Reshaping a nanobody against a bacterial PIN domain protein

The starting design is a 113-residue nanobody that sits against a mostly helical face of its target, a bacterial PIN domain protein. All structures and effects on binding here are a model's predictions, with nothing measured.

Target sequence: MYLIDTNIFLEVLLDQERSAECQELLETLQDREVLFYVSSFTIHSIEVILERNELYEPLVDFLYDIHKTKGLKRFDTDTLEEMEAIKLAQKSSLDCDDAIQYYICKTYNFKIVSFDNHFDSTDVERIEPKDVFTPPAPFSSC

Starting nanobody: DVQLQASGGGSVQAGGSLRLSCVASQNIKKFLNLGWYRQVPGSQRERVALINDDGILAAGSVEGRFTISRDNAKNSIYLQMNNLKPEDSAVYYCRASIFRSYWGQGTQVTVSS

This is the structural model for those sequences.
Amino acid sequence: MYLIDTNIFLEVLLDQERSAECQELLETLQDREVLFYVSSFTIHSIEVILERNELYEPLVDFLYDIHKTKGLKRFDTDTLEEMEAIKLAQKSSLDCDDAIQYYICKTYNFKIVSFDNHFDSTDVERIEPKDVFTPPAPFSSC
Amino acid sequence: DVQLQASGGGSVQAGGSLRLSCVASQNIKKFLNLGWYRQVPGSQRERVALINDDGILAAGSVEGRFTISRDNAKNSIYLQMNNLKPEDSAVYYCRASIFRSYWGQGTQVTVSS
Repeated sequence: MYLIDTNIFLEVLLDQERSAECQELLETLQDREVLFYVSSFTIHSIEVILERNELYEPLVDFLYDIHKTKGLKRFDTDTLEEMEAIKLAQKSSLDCDDAIQYYICKTYNFKIVSFDNHFDSTDVERIEPKDVFTPPAPFSSC
Repeated sequence: DVQLQASGGGSVQAGGSLRLSCVASQNIKKFLNLGWYRQVPGSQRERVALINDDGILAAGSVEGRFTISRDNAKNSIYLQMNNLKPEDSAVYYCRASIFRSYWGQGTQVTVSS
């Protein structure tokens, strides 16, 4: 199970340097069973960023794409869970922004798909988009 | 890499019709949103029509006059434009998207009064 971090979506939505590998990952989620999650925190963060840039139509399209991508599910946290996230972040020296992502990954045993290397100092495994669906090694497993 | 090739524009008298076509280099079934947009010089590009799994949406200014459709077998998106008005004159762009947007290069529509 994986949680997709905010920066992965922003690479595509804002056409940044690593957008191609992020887009490739996101396209693979269309026709598969749910293995990936996006937090409500990530969705709301993207709403603020796109609204600030007056990108309302792309925002509606993004929300539609999240809703229709079969392999991607929204993960909501309640107030008590967010309180626990902040307590965990204080112990882990993470920013409050990363606290919710860290809490979800630690509590539900998810890997995080992210370019943010701050997670490398934690017990949560970070992976980059290009490494999620590498072809299987041709040795003994096949 | 997705490429979209738009065609079918031209000059027509008010009240006339045109059909725009857009051919994709890849299977259009992979996209969640397909659409047509238009732009006049000095203005923002505006959505004219959208087709997705939930149905068809058309801008109020073209509702009842323009119809978007798709042909998955031909990897094509169409815009049937009827009862054309001078204010419909613009460059028309097709779009296909799933998170990232892919754009056609545009086709000029000119409606004379």

Numbering runs sequentially along each chain, without an antibody scheme. In CDR3, the nanobody's Phe99 occupies a pocket lined by the target's Phe9, Leu26, Phe62, Asp65 and Ile66. CDR1 and CDR2 lie along the target's Tyr64, Asp65 and Lys68, while the nanobody's Arg47 and Arg95 form salt bridges with the target's Glu57 and Asp61.

Each mutant is built on the best design so far, the template. Edited residues are always the nanobody's, and the partners they touch are the target's.

Is it a downgrade to change lysine 29 to phenylalanine, phenylalanine 31 to tyrosine and asparagine 33 to threonine? In CDR1, Lys29 grazes Gln30, Phe31 has no steady partner, and Asn33 touches Tyr64 and hydrogen-bonds to Asp65. Yes, a predicted downgrade. Tyr31 and Thr33 find hydrogen bonds to Asp31 and Lys68, but the Asp65 bond goes, as does the salt bridge from the nanobody's Lys30 to Glu27. Those losses may outweigh the gains.

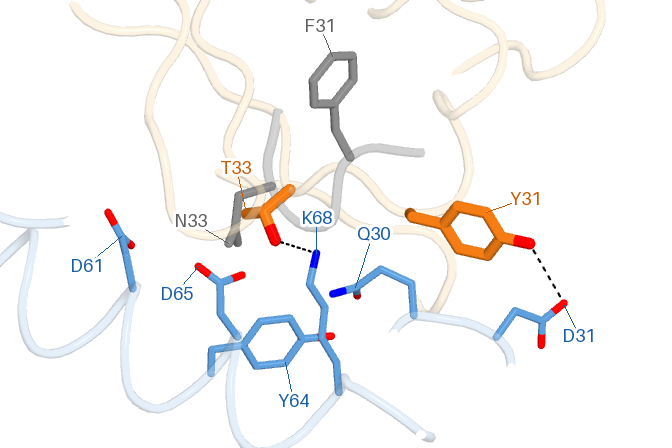
Asparagine 33 to threonine and phenylalanine 31 to tyrosine near Asp31, Asp65 and Lys68, with old side chains gray, new ones orange and target residues blue. Each close-up shows one of several predicted models, with close polar atoms joined by dashes; some don't hold up in repeat predictions, and the text doesn't count them.

Does predicted binding improve with asparagine 33 to aspartate, asparagine 52 to aspartate and isoleucine 98 to proline? Asn33 bonds to Asp65, Asn52 rests on Tyr64, and Ile98 on Glu27 and Gln30. No, it is predicted to be far worse. Asp52 pairs with Lys68, but Asp33 sits close to Asp65, where like charges probably repel, and the salt bridge to Glu57 disappears.

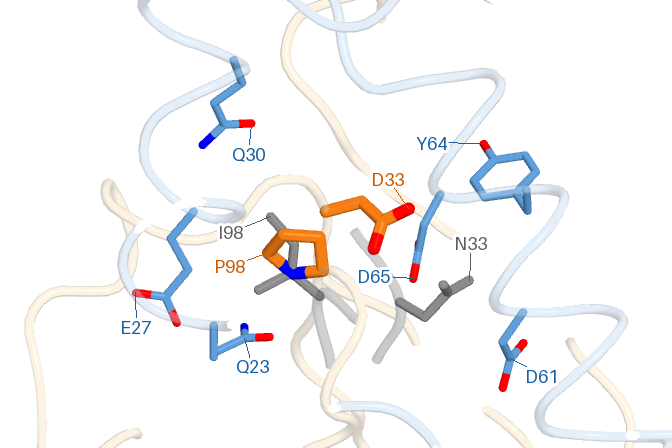
Isoleucine 98 to proline and asparagine 33 to aspartate, near Glu27 and Asp65.

How does the nanobody compare after asparagine 33 to tryptophan, aspartate 54 to tyrosine and phenylalanine 99 to arginine? Asn33 bonds to Asp65, Asp54 pairs with Lys68, and Phe99 fills the pocket. Predicted binding is far worse, and the model cannot place the mutant reliably. Putting a charge into a greasy pocket is a plausible cause.

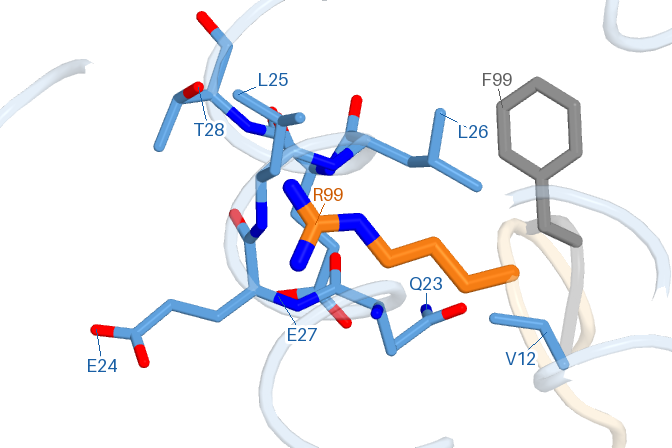
Phenylalanine 99 to arginine, overlaid on the template's pose near Val12 and Leu26.

Do phenylalanine 31 to tyrosine, asparagine 52 to arginine and aspartate 54 to isoleucine set the design back? Phe31 is unengaged, while Asn52 and Asp54 lean on Tyr64, the latter also pairing with Lys68. Yes, predicted binding falls sharply, with no trustworthy pose. Removing an acid and adding a base near Lys68 may be responsible.

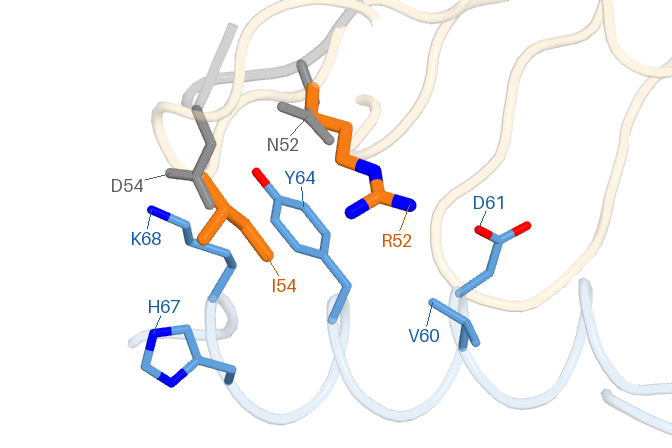
Aspartate 54 to isoleucine and asparagine 52 to arginine, overlaid on the template's pose near Tyr64 and Lys68.

Is modelled binding better with leucine 32 to asparagine, phenylalanine 99 to tryptophan and arginine 100 to histidine? Leu32 touches Asp65 and Lys68, Phe99 sits in the pocket, and Arg100 lies against Gln23. Yes, it is predicted to be better, and this mutant becomes the template. Trp99 extends to Thr69 and Leu72 and hydrogen-bonds to the backbone of Leu26, which phenylalanine's ring cannot do. Asn32 takes over the Asp65 bond from its neighbor Asn33, and His100 reaches Asp15. Fuller pocket filling may help, though the edits cannot be credited separately.

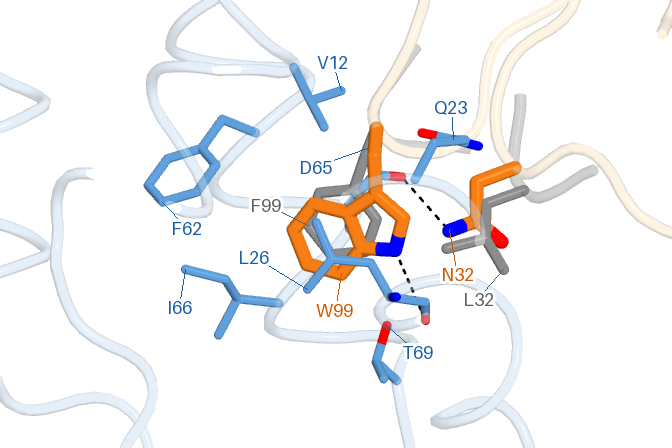
Phenylalanine 99 to tryptophan and leucine 32 to asparagine, near Leu26, Asp65 and Thr69.

Where do asparagine 32 to valine, isoleucine 98 to leucine and tyrosine 102 to lysine leave the design? Asn32 bonds to Asp65, Ile98 touches Gln30, and Tyr102 brushes Gln23 and Glu27. It is expected to bind worse than the template. Leu98 adds contact with Glu27 and Asp65, but Val32 cannot hydrogen-bond to Asp65 and the nanobody's His100 lets go of Gln23. The lost polar contacts probably matter more.

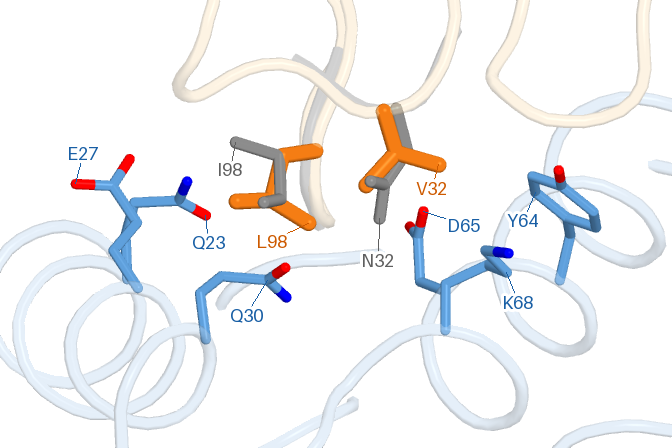
Isoleucine 98 to leucine and asparagine 32 to valine, near Glu27, Gln30 and Asp65.

Should isoleucine 56 to threonine, isoleucine 98 to tyrosine and histidine 100 to arginine count as a downgrade? Ile56 has no steady partner, Ile98 touches Gln30, and His100 touches Asp15 and Gln23. No, this is a predicted upgrade, and all three edits carry forward. Tyr98 spreads across Glu27, Gln30 and Asp65 and hydrogen-bonds to Thr69. Arg100 now forms a salt bridge with Asp15 and bonds to Ser19, partners it lacked in the starting design. Thr56 stays unengaged, so the CDR3 pair is the likelier source of the gain.

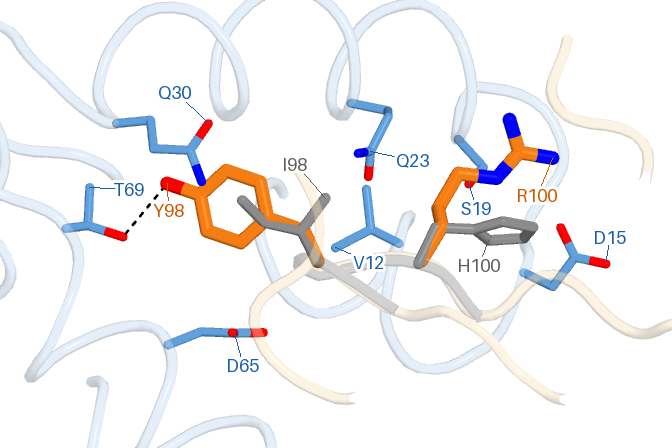
Isoleucine 98 to tyrosine and histidine 100 to arginine, near Asp15, Ser19 and Thr69.

Is the nanobody predicted to bind better with asparagine 32 to aspartate, serine 97 to methionine and tyrosine 102 to isoleucine? Asn32 bonds to Asp65, while Ser97 just reaches Asp61 and Tyr102 skims Gln23 and Glu27. No, the prediction is far worse. Met97 lies against Asp61 and Asp65, but Asp32 replaces a hydrogen bond with likely repulsion from Asp65, and CDR2 loses some of its hold on Tyr64 and Lys68.

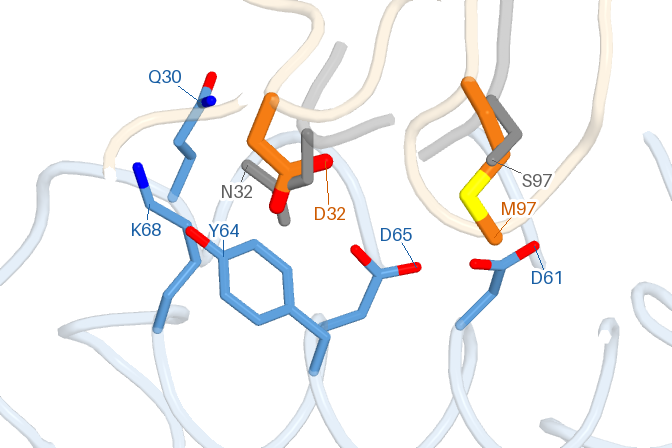
Asparagine 32 to aspartate and serine 97 to methionine, near Asp61 and Asp65.

How does computed binding compare after lysine 30 to arginine, tryptophan 99 to phenylalanine and arginine 100 to lysine? Lys30 makes a backbone hydrogen bond to Gln30, Trp99 fills the pocket, and Arg100 holds Asp15 and Ser19. Predicted binding is comparable, so the template stays. Phe99 covers less of the pocket and Lys100 misses Asp15 and Ser19. However, Arg30 pairs with Glu27 and the nanobody's Tyr98 picks up a bond to the Leu26 backbone, which may compensate.

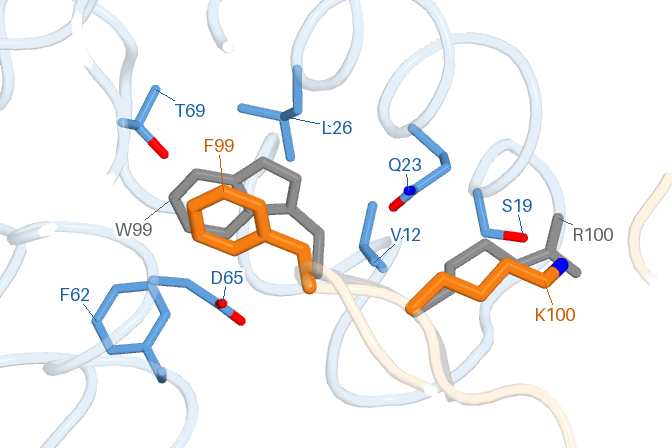
Tryptophan 99 to phenylalanine and arginine 100 to lysine, near Ser19, Leu26 and Phe62.

Is it a step down to change tyrosine 98 to proline, tryptophan 99 to phenylalanine and arginine 100 to leucine? These residues hold Thr69, the pocket and Asp15, respectively. Yes, a large predicted one, with no dependable pose. Since the previous mutant tolerates Phe99, suspicion falls on stripping the polar side chains from both its neighbors.

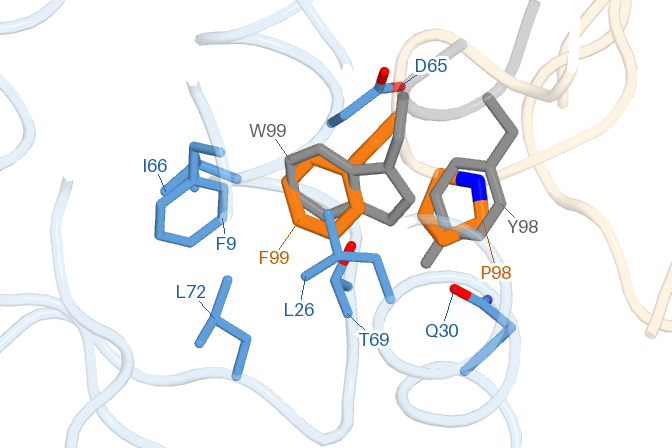
Tryptophan 99 to phenylalanine and tyrosine 98 to proline, near Phe9, Leu26 and Thr69.

Do asparagine 32 to glutamate, tryptophan 99 to valine and arginine 100 to serine improve predicted binding? Asn32 bonds to Asp65, Trp99 reaches across to Leu72, and Arg100 pairs with Asp15. No, it is expected to be worse. Val99 touches Val12, Leu13 and Leu26, probably leaving much of the pocket empty. Ser100 bonds to Gln23 but falls short of Asp15, and Glu32 touches Asp65 without bonding to it.

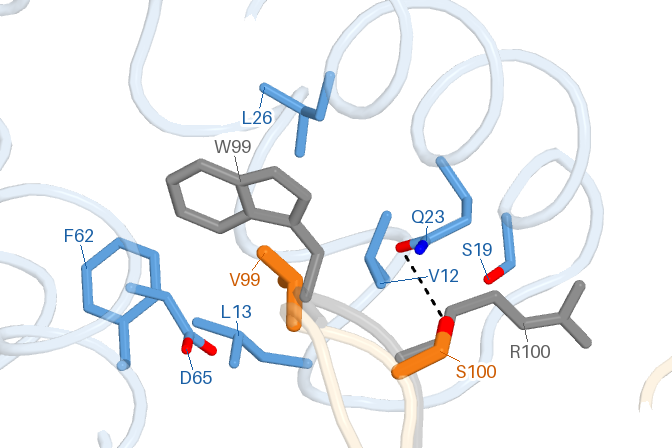
Tryptophan 99 to valine and arginine 100 to serine, near Val12, Leu13 and Gln23.

How does the design fare with asparagine 33 to lysine, serine 97 to histidine and tyrosine 98 to lysine? Asn33 and, faintly, Ser97 touch Asp61, while Tyr98 spans Glu27 to Thr69. It is predicted to bind far worse. His97 bonds to Asp65 and Lys98 to Gln30, but neither new lysine forms a salt bridge despite the nearby acids. Losing the tyrosine's broad contact is a likely cost.

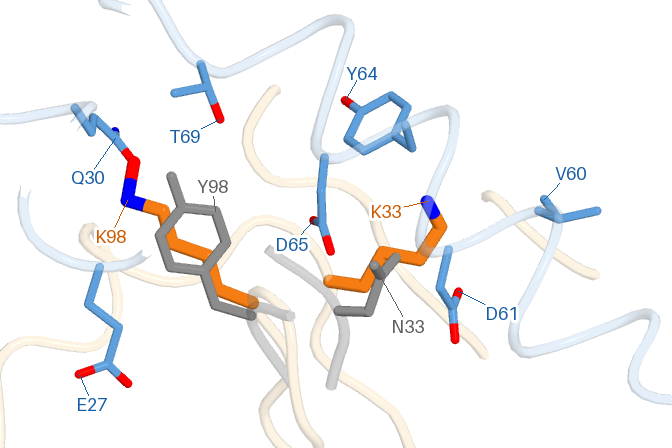
Tyrosine 98 to lysine and asparagine 33 to lysine, near Gln30, Asp61 and Tyr64.

Would asparagine 32 to tryptophan, tyrosine 98 to isoleucine and arginine 100 to serine be a downgrade? The current side chains bond to Asp65, Thr69 and Asp15, respectively. Yes, the model predicts one. Trp32 covers more surface, reaching Gln30, but all those bonds vanish. Extra bulk seems a poor substitute for well-placed polar groups.

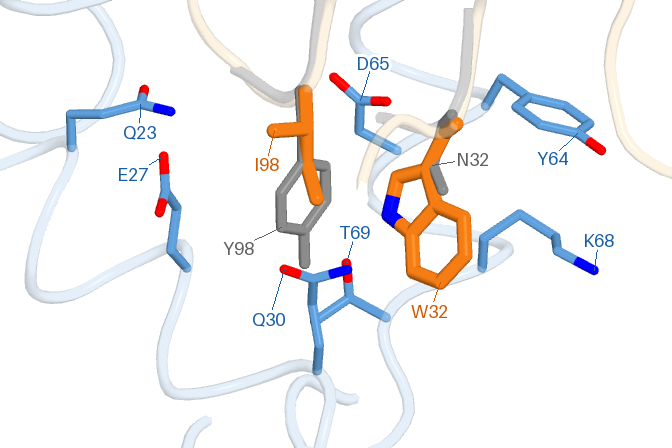
Tyrosine 98 to isoleucine and asparagine 32 to tryptophan, near Gln30, Asp65 and Thr69.

Is modelled binding stronger with aspartate 53 to glutamate, tryptophan 99 to arginine and arginine 100 to leucine? Asp53 pairs with Lys68, Trp99 occupies the pocket, and Arg100 pairs with Asp15. No, it is predicted to be far weaker, and the pose is uncertain. Both Arg99 and Leu100 appear in earlier mutants the model could not place, so either may contribute.

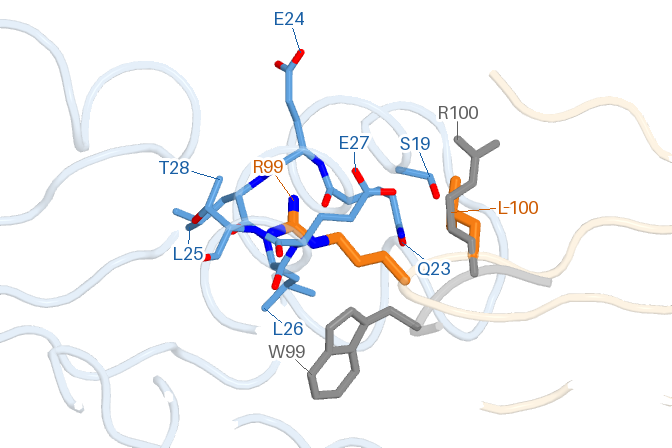
Tryptophan 99 to arginine and arginine 100 to leucine, overlaid on the template's pose near Gln23 and Leu26.

What happens to predicted binding after lysine 30 to tyrosine, asparagine 52 to leucine and tryptophan 99 to valine? Lys30 holds Gln30 through a backbone bond, Asn52 rests on Tyr64, and Trp99 fills the pocket. Computed binding is far worse than the template's. Tyr30 and Leu52 keep the old contacts, but Val99 misses Phe9, Ile66, Thr69 and Leu72, and the nanobody's Asp54 leaves Tyr64. An underfilled pocket is again a likely contributor.

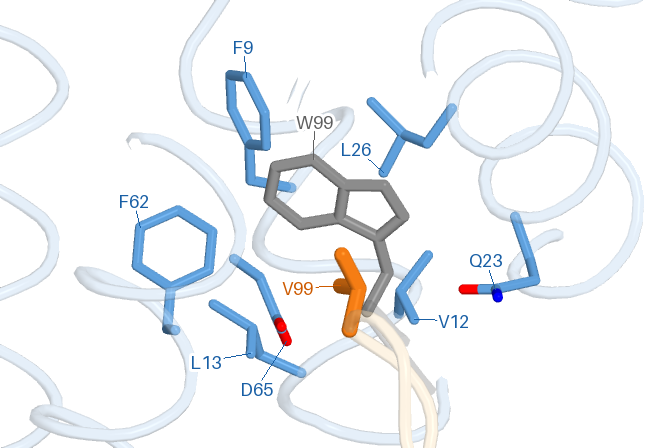
Tryptophan 99 to valine, near Phe9, Leu13, Leu26 and Phe62.

Does the design lose ground with lysine 30 to serine, asparagine 32 to tyrosine and asparagine 52 to alanine? Their current partners include Gln30, Asp65 and Tyr64, respectively. Yes, predicted binding is worse. Tyr32 bonds to Gln30 and the backbone of Lys68 but no longer to Asp65, and Ala52 hardly reaches Tyr64. A looser CDR2 may outweigh the new bonds.

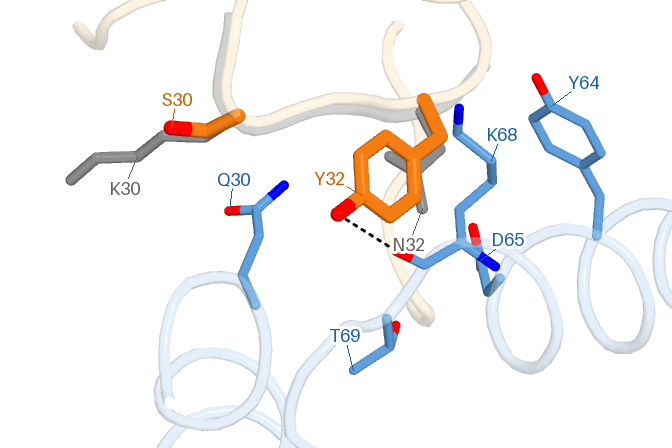
Asparagine 32 to tyrosine and lysine 30 to serine, near Gln30, Asp65 and Lys68.

Are lysine 30 to leucine, asparagine 52 to histidine and serine 97 to aspartate expected to help binding? Lys30 bonds to Gln30, Asn52 touches Tyr64, and Ser97 sits at the edge of Asp61. No, the prediction is much worse. Leu30 and His52 preserve their contacts, but Asp97 lands near both Asp61 and Asp65, making repulsion the leading explanation.

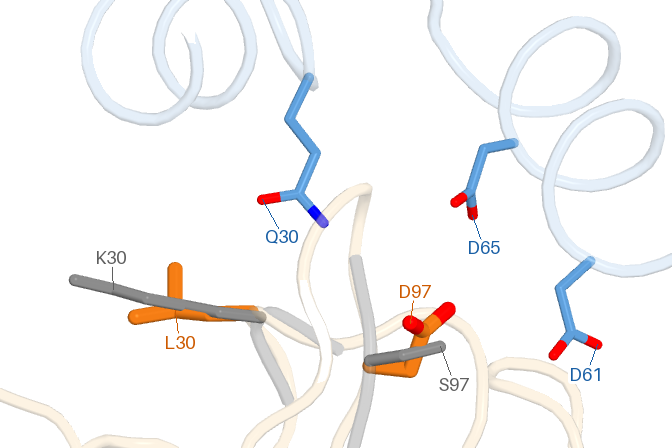
Serine 97 to aspartate and lysine 30 to leucine, near Gln30, Asp61 and Asp65.

How does the nanobody compare following lysine 30 to tyrosine, tyrosine 98 to glutamate and arginine 100 to lysine? Lys30 bonds to Gln30, Tyr98 covers Glu27 and bonds to Thr69, and Arg100 pairs with Asp15. It is expected to bind far worse. Glu98 faces Glu27, Tyr30 loses the Gln30 bond, and the nanobody's Trp99 loses its bond to Leu26. Lys100 misses Asp15, but an earlier mutant tolerates that, so the clash of acids is a stronger suspect.

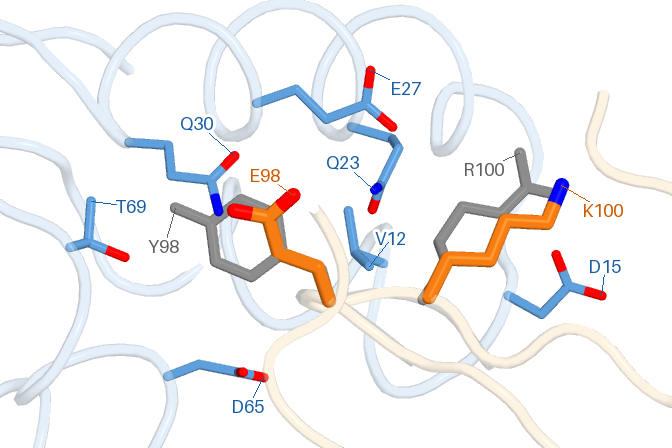
Tyrosine 98 to glutamate and arginine 100 to lysine, near Asp15, Glu27 and Thr69.

The best design overall carries leucine 32 to asparagine, isoleucine 56 to threonine, isoleucine 98 to tyrosine and phenylalanine 99 to tryptophan, with Arg100 restored. It is predicted to bind far better than the start, with a confidently modelled interface.

Final nanobody: DVQLQASGGGSVQAGGSLRLSCVASQNIKKFNNLGWYRQVPGSQRERVALINDDGTLAAGSVEGRFTISRDNAKNSIYLQMNNLKPEDSAVYYCRASYWRSYWGQGTQVTVSS

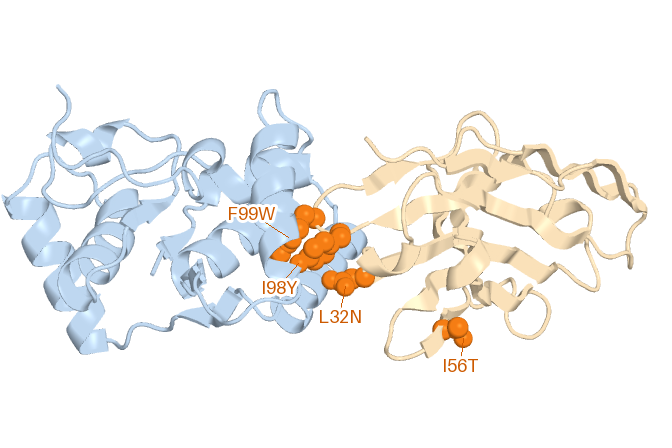
The final complex, with the target pale blue, the nanobody pale orange and side chains that differ from the start as orange spheres.

The predictions favor a binder anchored by a large aromatic at position 99, filling the target's pocket around Phe9, Leu26, Phe62 and Ile66. Tryptophan reaches furthest, and phenylalanine can serve. Beside it, they favor Tyr98 bonding to the target's Thr69 and Arg100 reaching its Asp15 and Ser19. A neutral hydrogen-bond donor, Asn32, suits the target's Asp65. The binder's Asn52, Asp53 and Asp54 hold the target's Tyr64 and Lys68, while its Arg47 and Arg95 match the target's Glu57 and Asp61.

The predictions argue against valine or arginine at binder position 99, and against acids at 32, 33, 97 or 98, which face the target's Glu27, Asp61 and Asp65. Because every mutant combines edits, these preferences are inferences from recurring patterns.